Engineer: What surface of the target, retinol binding protein 7, does this nanobody cover?

Analyst: A stretch of beta sheet and its adjoining loops, where hydrophobic side chains lie among charged ones. The structures and binding effects here may be plausible, but all are computed rather than measured.

Engineer: The target sequence is: MAKLMKPQKVIQQNGDVFTIRTISSLRNYAIEFTVGKEFDEETKGVDNQKLKSLVTWDNGRLVCVQIGEKKNRGWVHWLEGDDLHLELTCEDQICKQVFKKVQETS

The starting nanobody is: QVQLVESGGGLVQPGGSLRLSCAASGSIASISVMGWYRQAPGKQRELVAHILSTGSTFYADSVKGRFTISRDNAKNTVYLQMNSLKPEDTAVYYCNEYGLDLDDSGNTLKPKYDSWGQGTQVTVSS

Modelled complex:
């Protein structure tokens, strides 16, 4: 049976410009965007959908609406202390994830 | 609560053009997506095009380059310009609007509504 590995998420922010990378043993996925500016996105290796995406700030949350073949697609990222929360929505599915801050061991 | 009224369907020869209109009333979401779906006899309803309230558009591969979706936010009306029509475009075309909003917790992006029109027939036949 193949071992499932928990993904790591790397977020870089410079003003309104973000890079979000999701890194796992199965695949890497990355997006770059400016808040308030739409961008093209393709979910290669996930569900292989072409999207027009827009990220905005809402009440301290980073909110993305994704327009493509599937309805009600988007996500919300937010912080609670050192924990990064992510909630993904697509059609009737909701996926909740929490990422713990990785401590440096050296 | 959201009501959608479609118009503009009809019979056209291959290579012809039609323009569909859909007027919406009662929209209450801060983020809304309007669009067109179609359903041919014996087939599943499929997406044709979406347009976000900010003007961003998405097209199904089968119509890209031939169809153009546009939106008049002041009238809350969406249009579908269909050019170079083919027999395989024959279907009932449905207008759709769905609104997304954060739930009471502020953490979940949920559909607030998902409304459909009654449909308008487009027939492409020689």
């Amino acid at each position: 049976m193949a071992k499932l590995m928990k993904p790591q998420k790397v977020i870089q922010q410079n003003g309104d410009v973000f890079t979000i990378r999701t890194i796992s043993s199965l695949r890497n996925y990355a997006i770059e965007f400016t808040v308030g500016k739409e961008f093209d996105e393709e979910t290669k290796g996930v569900d292989n959908q072409k999207l027009k995406s827009l990220v905005t700030w809402d009440n301290g949350r980073l909110v993305c609406v994704q327009i493509g073949e599937k309805k009600n697609r988007g996500w919300v990222h937010w912080l609670e202390g050192d924990d990064l929360h992510l909630e993904l929505t697509c059609e009737d599915q909701i996926c909740k994830q929490v990422f713990k801050k990785v401590q440096e061991t050296s | 609560q959201v009501q959608l009224v479609e118009s503009g369907g009809g019979l056209v020869q291959p290579g012809g053009s039609l323009r569909l209109s859909c007027a919406a009333s009662g929209s209450i979401a801060s983020i809304s997506v309007m669009g067109w779906y179609r359903q041919a006899p014996g087939k599943q309803r499929e997406l044709v095009a979406h347009i976000l309230s900010t003007g961003s558009t998405f097209y199904a591969d089968s119509v890209k380059g031939r169809f153009t979706i546009s939106r008049d936010n002041a009238k809350n009306t969406v249009y579908l310009q269909m050019n170079s029509l083919k027999p395989e475009d024959t279907a009932v075309y449905y207008c759709n609007e769905y609104g997304l909003d954060l739930d009471d917790s502020g953490n979940t992006l949920k559909p607030k509504y998902d409304s459909w029109g009654q449909g308008t027939q487009v027939t492409v036949s020689s």

Numbering runs sequentially along each chain, with no antibody scheme, and every change is in the binder. Does S56K compromise recognition of the target?

Analyst: Yes, predicted recognition is compromised. The change puts a long, positive lysine in place of a small serine in CDR2. Neither the starting design nor the mutant settles into a reliable position on the target, so there are no contacts to explain the loss. The starting design remains the parent sequence, the best so far and the base for the next change.

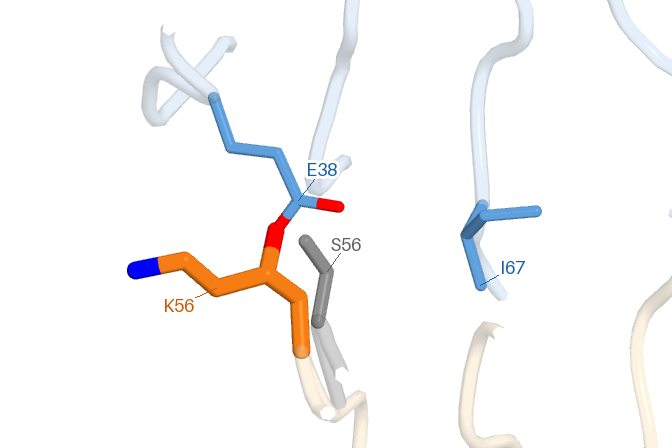
S56K near target E38 and I67, with the old side chain in gray, the new one in orange and target residues in blue. Throughout, dashed lines are the polar contacts of just the one model drawn; the description keeps to bonds found in a majority of the models.

Engineer: Tell me what T57A does to affinity for the target.

Analyst: It raises predicted affinity, and the complex now has a well-defined arrangement. The new alanine in CDR2 only grazes target K52 and I67, so direct contact explains little. Removing threonine's branched side chain may let the surrounding segment sit better. T57A joins the parent sequence.

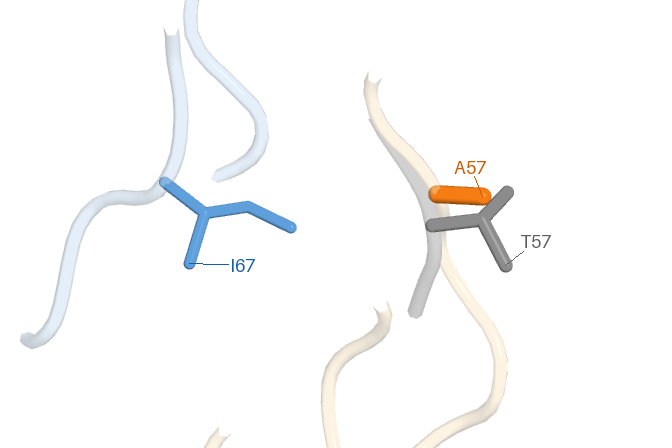
T57A beside target I67.

Engineer: Y98R: keep or toss, binding-wise?

Analyst: Toss; predicted binding worsens sharply. Binder Y98, in CDR3, lies against target K71, whereas the arginine mutant has no dependable placement. An aromatic ring suits the hydrocarbon stem of a lysine, and arginine probably gives up that fit while bringing two positive charges together.

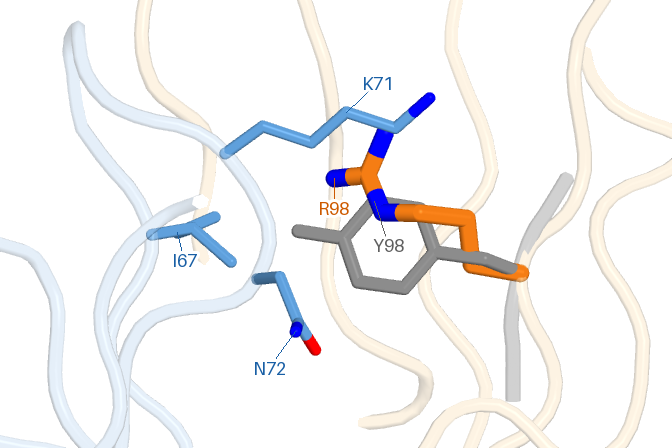
Y98R with target I67, K71 and N72.

Engineer: Tell me whether the L100W mutant gains or loses affinity for the target.

Analyst: It loses affinity in the prediction. The CDR3 leucine rests on target V65 and N72, and with tryptophan the binding arrangement becomes uncertain. Both side chains are hydrophobic, so I suspect the large, rigid ring is the wrong size or shape for the spot.

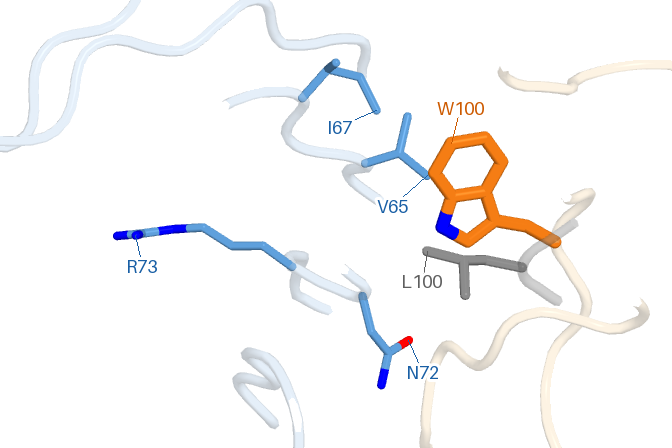
L100W with target V65, I67, N72 and R73.

Engineer: Should the H50F mutant be considered a downgrade from the parent sequence?

Analyst: Yes, a predicted downgrade. Histidine and phenylalanine both meet target I67 from this CDR2 position, but other contacts go: binder S56 leaves target K52, and binder F58 leaves target I67 and E69. The slightly larger, nonpolar ring seems to hold its own contact at its neighbors' expense.

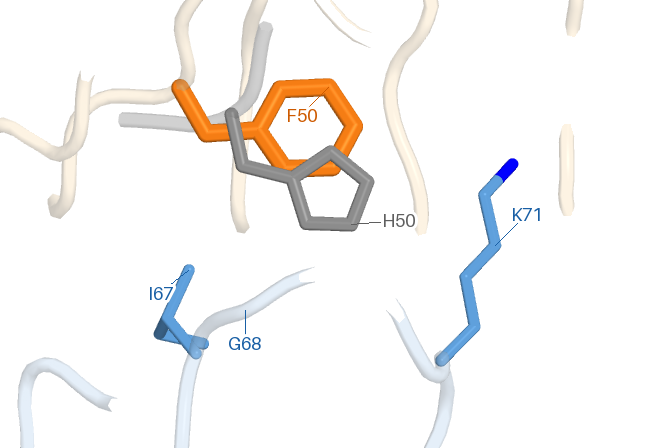
H50F with target I67, G68 and K71.

Engineer: With T57A in place, is S56K expected to keep, gain or lose binding?

Analyst: It is likely to lose binding, and this time the contacts suggest why. Binder S56 hydrogen-bonds to target E38 and nestles against both E38 and K52. With lysine, no clear docking emerges. Although it could pair with the glutamate in principle, it is probably too long for the serine's niche, and target K52 may repel it.

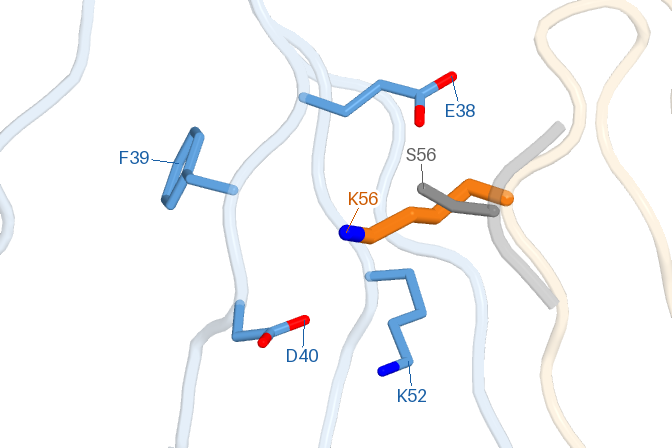
S56K with target E38, F39, D40 and K52.

Engineer: Does D114Y compromise recognition of the target?

Analyst: Yes, predicted recognition is badly compromised. Binder D114, in CDR3, forms a salt bridge with target K71. Tyrosine has no negative charge to offer, and the mutant cannot be placed with confidence. That suggests the charge pair helps anchor the nanobody.

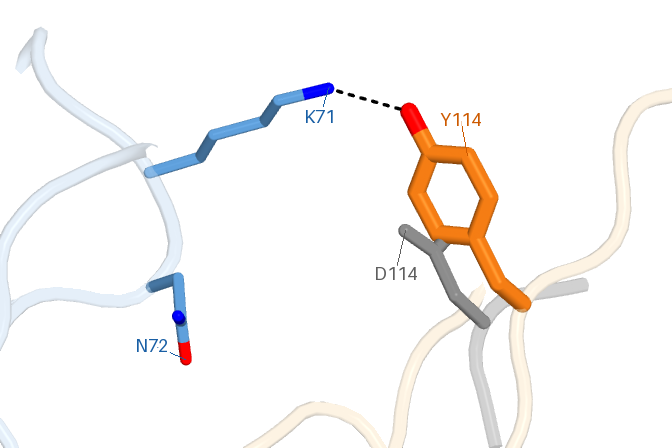
D114Y facing target K71 and N72.

Engineer: What does V33F do to affinity?

Analyst: It lowers the computed affinity. This CDR1 valine sits against target I67, a match between compact hydrophobic groups. Phenylalanine leaves the complex poorly defined, perhaps because its ring crowds a site that binder H50 and L52 also touch.

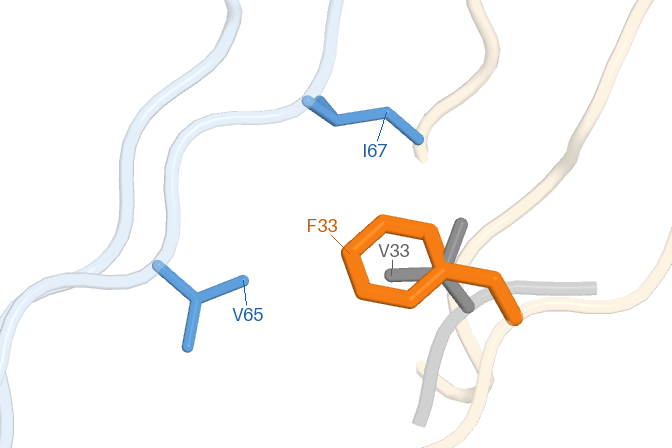
V33F with target V65 and I67.

Engineer: L52R: keep or toss?

Analyst: Toss; modelled binding is much worse. Binder L52, in CDR2, contacts target K52 and I67, and the arginine mutant finds no convincing position. The likely cost is exchanging a snug hydrophobic side chain for a long, charged one next to an isoleucine and another positive charge.

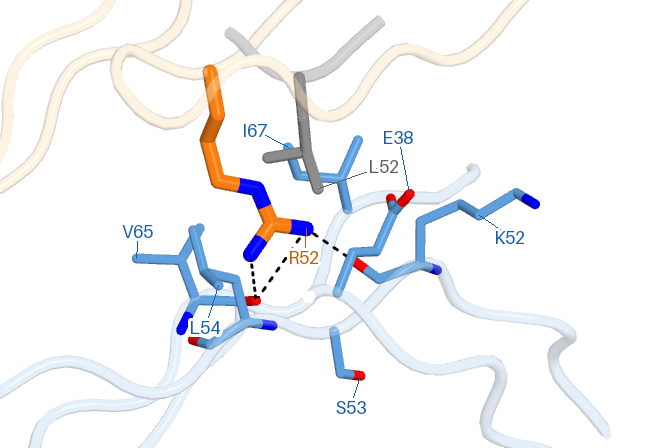
L52R with target E38, K52, S53, L54, V65 and I67.

Engineer: Does the Y98E mutant gain or lose affinity?

Analyst: It loses predicted affinity, though less severely than Y98R. Tyrosine's contact with target K71 again gives way to an uncertain arrangement, even though glutamate could attract the lysine. Since both charges fare worse here, the ring's packing is probably what matters.

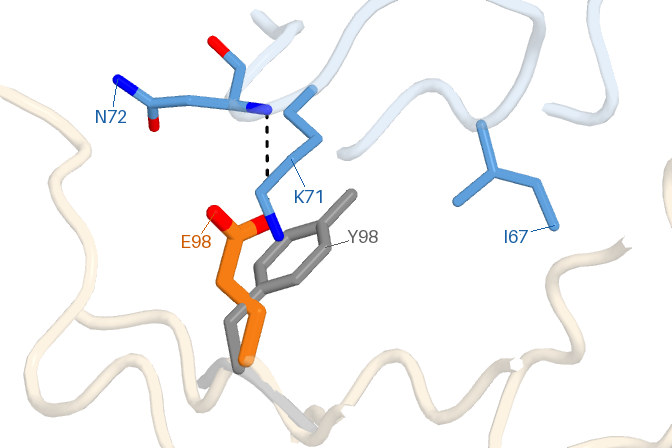
Y98E with target I67, K71 and N72.

Engineer: We would like to know whether D114F is a downgrade from the parent sequence.

Analyst: Yes, the prediction makes it a downgrade, though a milder one than D114Y. Phenylalanine cannot make the salt bridge to target K71 either, and no stable placement emerges. Neither ring appears to substitute for aspartate's charge, but the contacts don't explain the gap between the two.

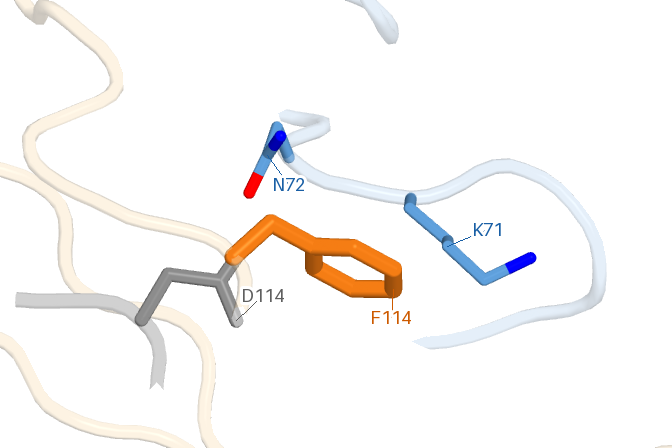
D114F facing target K71 and N72.

Engineer: Would you expect the S32N mutant to keep, gain or lose binding?

Analyst: It is likely to gain binding, by a large margin. Neither serine nor asparagine touches the target consistently from this CDR1 position, yet the interface shifts. Binder H50 gains a hydrogen bond to the backbone of target G68, binder L52 reaches target V65, and binder T108 meets target I94.

Meanwhile binder S56, F58 and L100 lose their packing on target K52, E69 and V65, respectively. Asparagine may act indirectly by shaping CDR1, though the contacts cannot establish that. The parent sequence is now T57A+S32N.

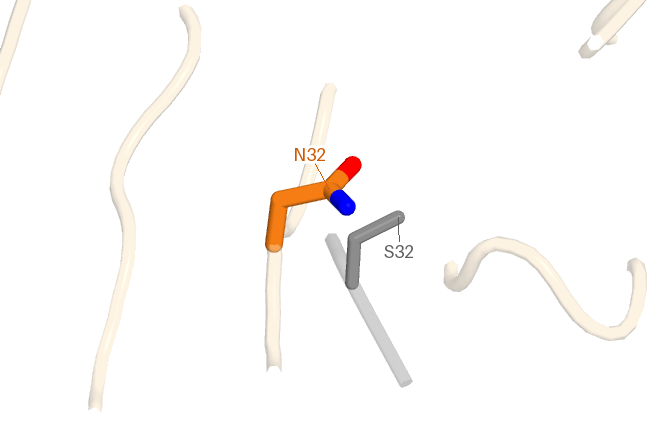
S32N, with no target residue close enough to be drawn.

Engineer: On that background, does Y98R compromise recognition?

Analyst: Yes, predicted recognition again suffers greatly. The tyrosine now lies against both target K71 and N72, and with arginine the docking is once more unresolved. The gain from S32N does not seem to make the ring dispensable.

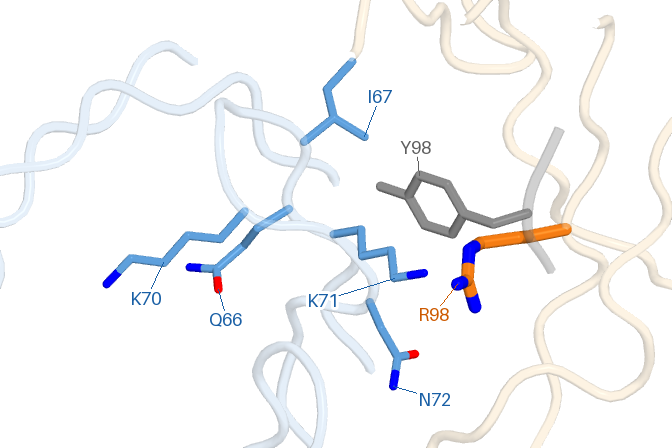
Y98R with target Q66, I67, K70, K71 and N72.

Engineer: Tell me what T108A does to affinity.

Analyst: It leaves predicted affinity about unchanged. The CDR3 threonine hydrogen-bonds to target E87 and touches I94, while alanine simply rests against E87. That hydrogen bond apparently adds little overall, perhaps because water can satisfy the same groups. The parent sequence retains threonine.

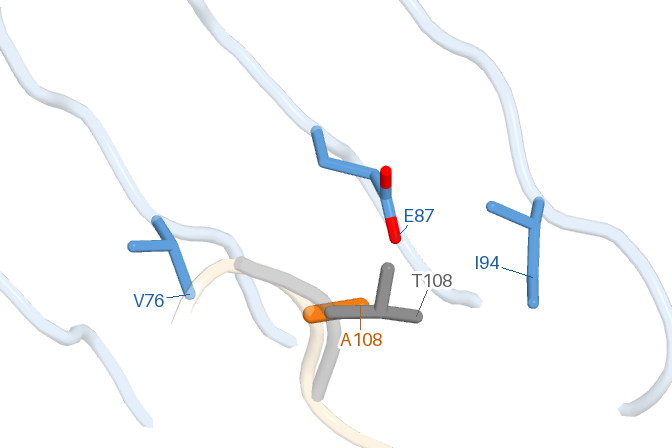
T108A with target V76, E87 and I94.

Engineer: L52I: keep or toss, binding-wise?

Analyst: Toss; computed binding falls steeply. Leucine contacts target V65 and I67, whereas isoleucine keeps I67 but trades V65 for E38 and L54. Farther away, binder T108 shifts its packing from target I94 to E87. The two side chains are isomers, but isoleucine branches closer to the backbone. Taken with L52R, this suggests that the position needs leucine's shape as well as its hydrophobicity.

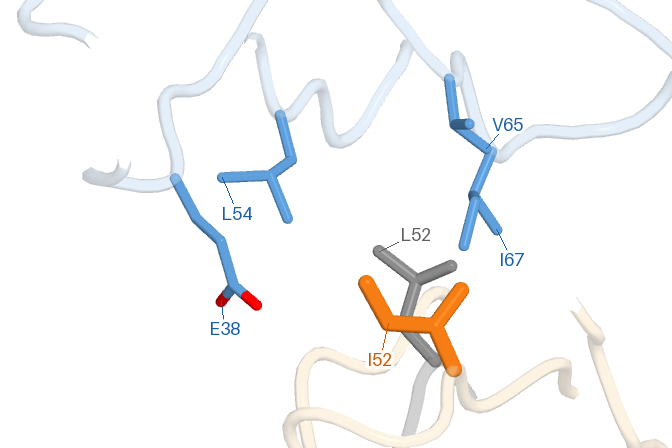
L52I with target E38, L54, V65 and I67.

Engineer: Tell me whether the T54G mutant gains or loses affinity.

Analyst: It gains predicted affinity. The CDR2 threonine hydrogen-bonds to target E38, and glycine maintains a bond to that residue through its backbone. Binder L52 also picks up contacts with target E38, K52 and S53. In exchange, binder L47, F58 and T108 part from target E69, K50 and I94, respectively.

Glycine's small size and flexibility plausibly let the loop close in around the glutamate. The parent sequence becomes T57A+S32N+T54G.

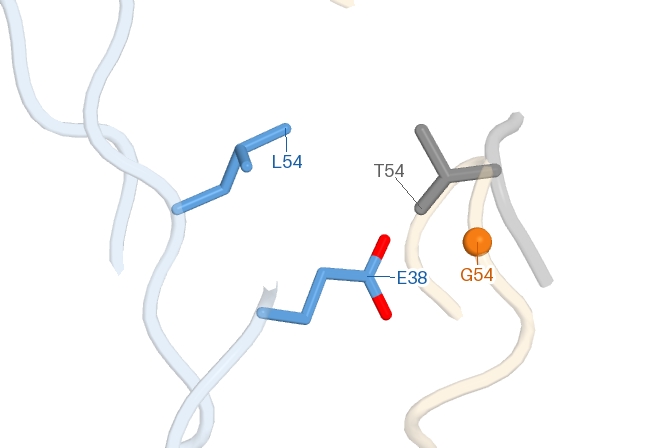
T54G with target E38 and L54.

Engineer: Should A57V be considered a downgrade?

Analyst: Yes, a downgrade in modelled binding. Valine, like alanine, only brushes target K52 and I67, so the contacts don't account for it. Still, valine and the original threonine both branch next to the backbone and both trail alanine, which hints that this part of CDR2 prefers a small, unbranched residue.

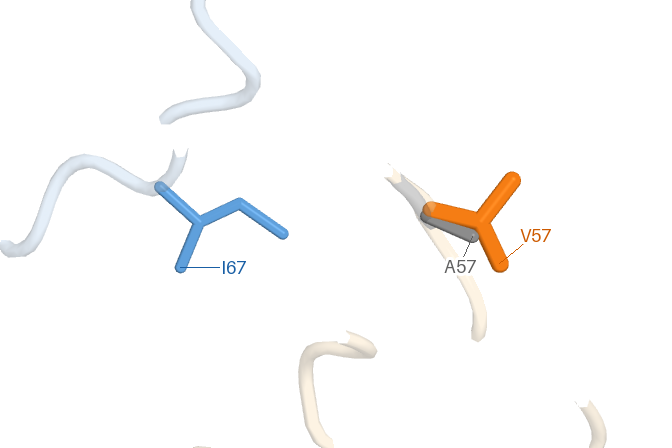
A57V beside target I67.

Engineer: Is the S105G mutant expected to keep, gain or lose binding?

Analyst: It is likely to keep about the same binding. The CDR3 serine has only a glancing contact with target R61, and glycine has no persistent contact at all. Binder L47 regains its touch on target E69 without evident benefit. This side chain seems peripheral, and the parent sequence stays as it is.

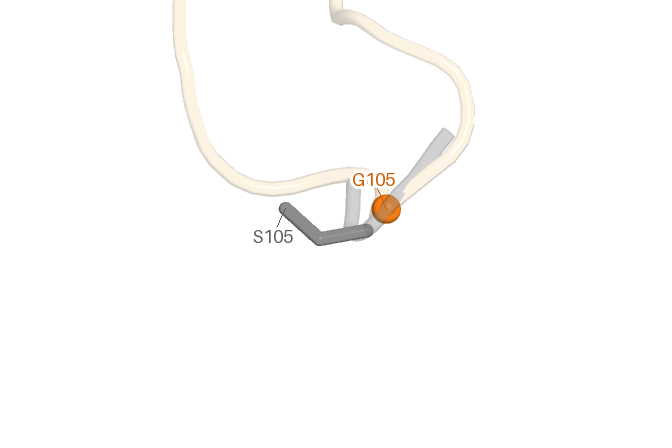
S105G, with no target residue near enough to be shown.

Engineer: Does N107G compromise recognition of the target?

Analyst: Yes, recognition is predicted to weaken. The CDR3 asparagine hydrogen-bonds to target R61 and lies against W78, while glycine only skims R61, W78 and E87. Binder I31, L102 and L109 also lose contact with target V65, D58 and V63, respectively.

New contacts, from binder L47 to target E69 and from binder L109 to target W75, apparently fail to compensate. The asparagine probably both grips the target and steadies the loop, so it stays.

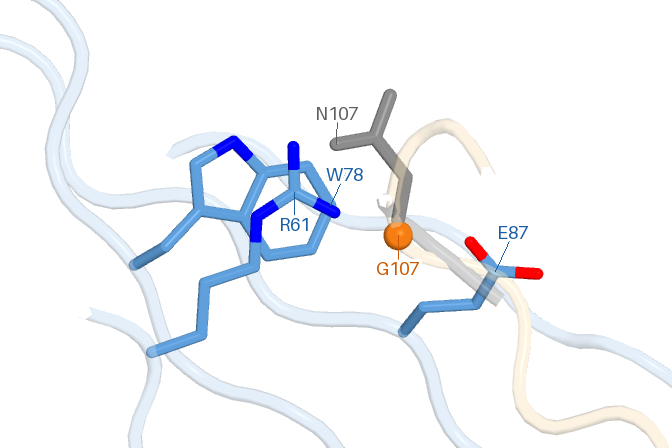
N107G with target R61, W78 and E87.

Engineer: Which design comes out best overall?

Analyst: S32N+T54G+T57A, which is predicted to bind far better than the starting design and has a confidently modelled interface. Its sequence is: QVQLVESGGGLVQPGGSLRLSCAASGSIASINVMGWYRQAPGKQRELVAHILSGGSAFYADSVKGRFTISRDNAKNTVYLQMNSLKPEDTAVYYCNEYGLDLDDSGNTLKPKYDSWGQGTQVTVSS

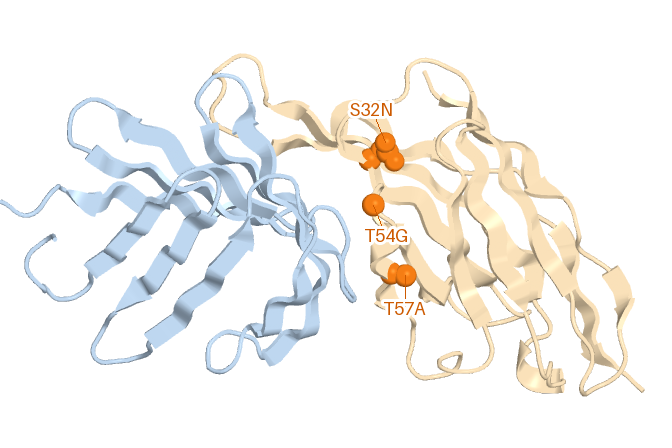
The whole final complex, with the target in pale blue, the binder in pale orange and the side chains that differ from the start as orange spheres.

Engineer: What does this target want from a binder?

Analyst: The predictions favor closely fitting side chains over the hydrophobic patch at target V65 and I67. Binder V33, H50, L52 and F58 gather on I67, while binder I31 and L100 cover V65. Leucine is preferred at binder position 52, where even isoleucine fares much worse, and larger aromatic rings at 33, 50 and 100 are best avoided.

At target K71, they favor an aromatic ring at binder position 98 together with a negative charge at 114. Avoid a charge in place of that ring, or a ring in place of that charge. Binder Y37 and N96 also meet this lysine, though their contributions are untested.

Around target E38, they favor a compact CDR2, with G54, G55 and S56 offering backbone hydrogen bonds and the serine adding one from its side chain. Lysine at 56 and branched residues at 57 are disfavored.

Toward target R61 and W78, they favor asparagine at binder position 107, able both to hydrogen-bond and to pack, with binder L102 and L109 covering target V63 nearby. Binder positions 105 and 108 tolerate smaller residues. Finally, the predictions strongly favor asparagine at binder position 32, even though it makes no lasting contact with the target.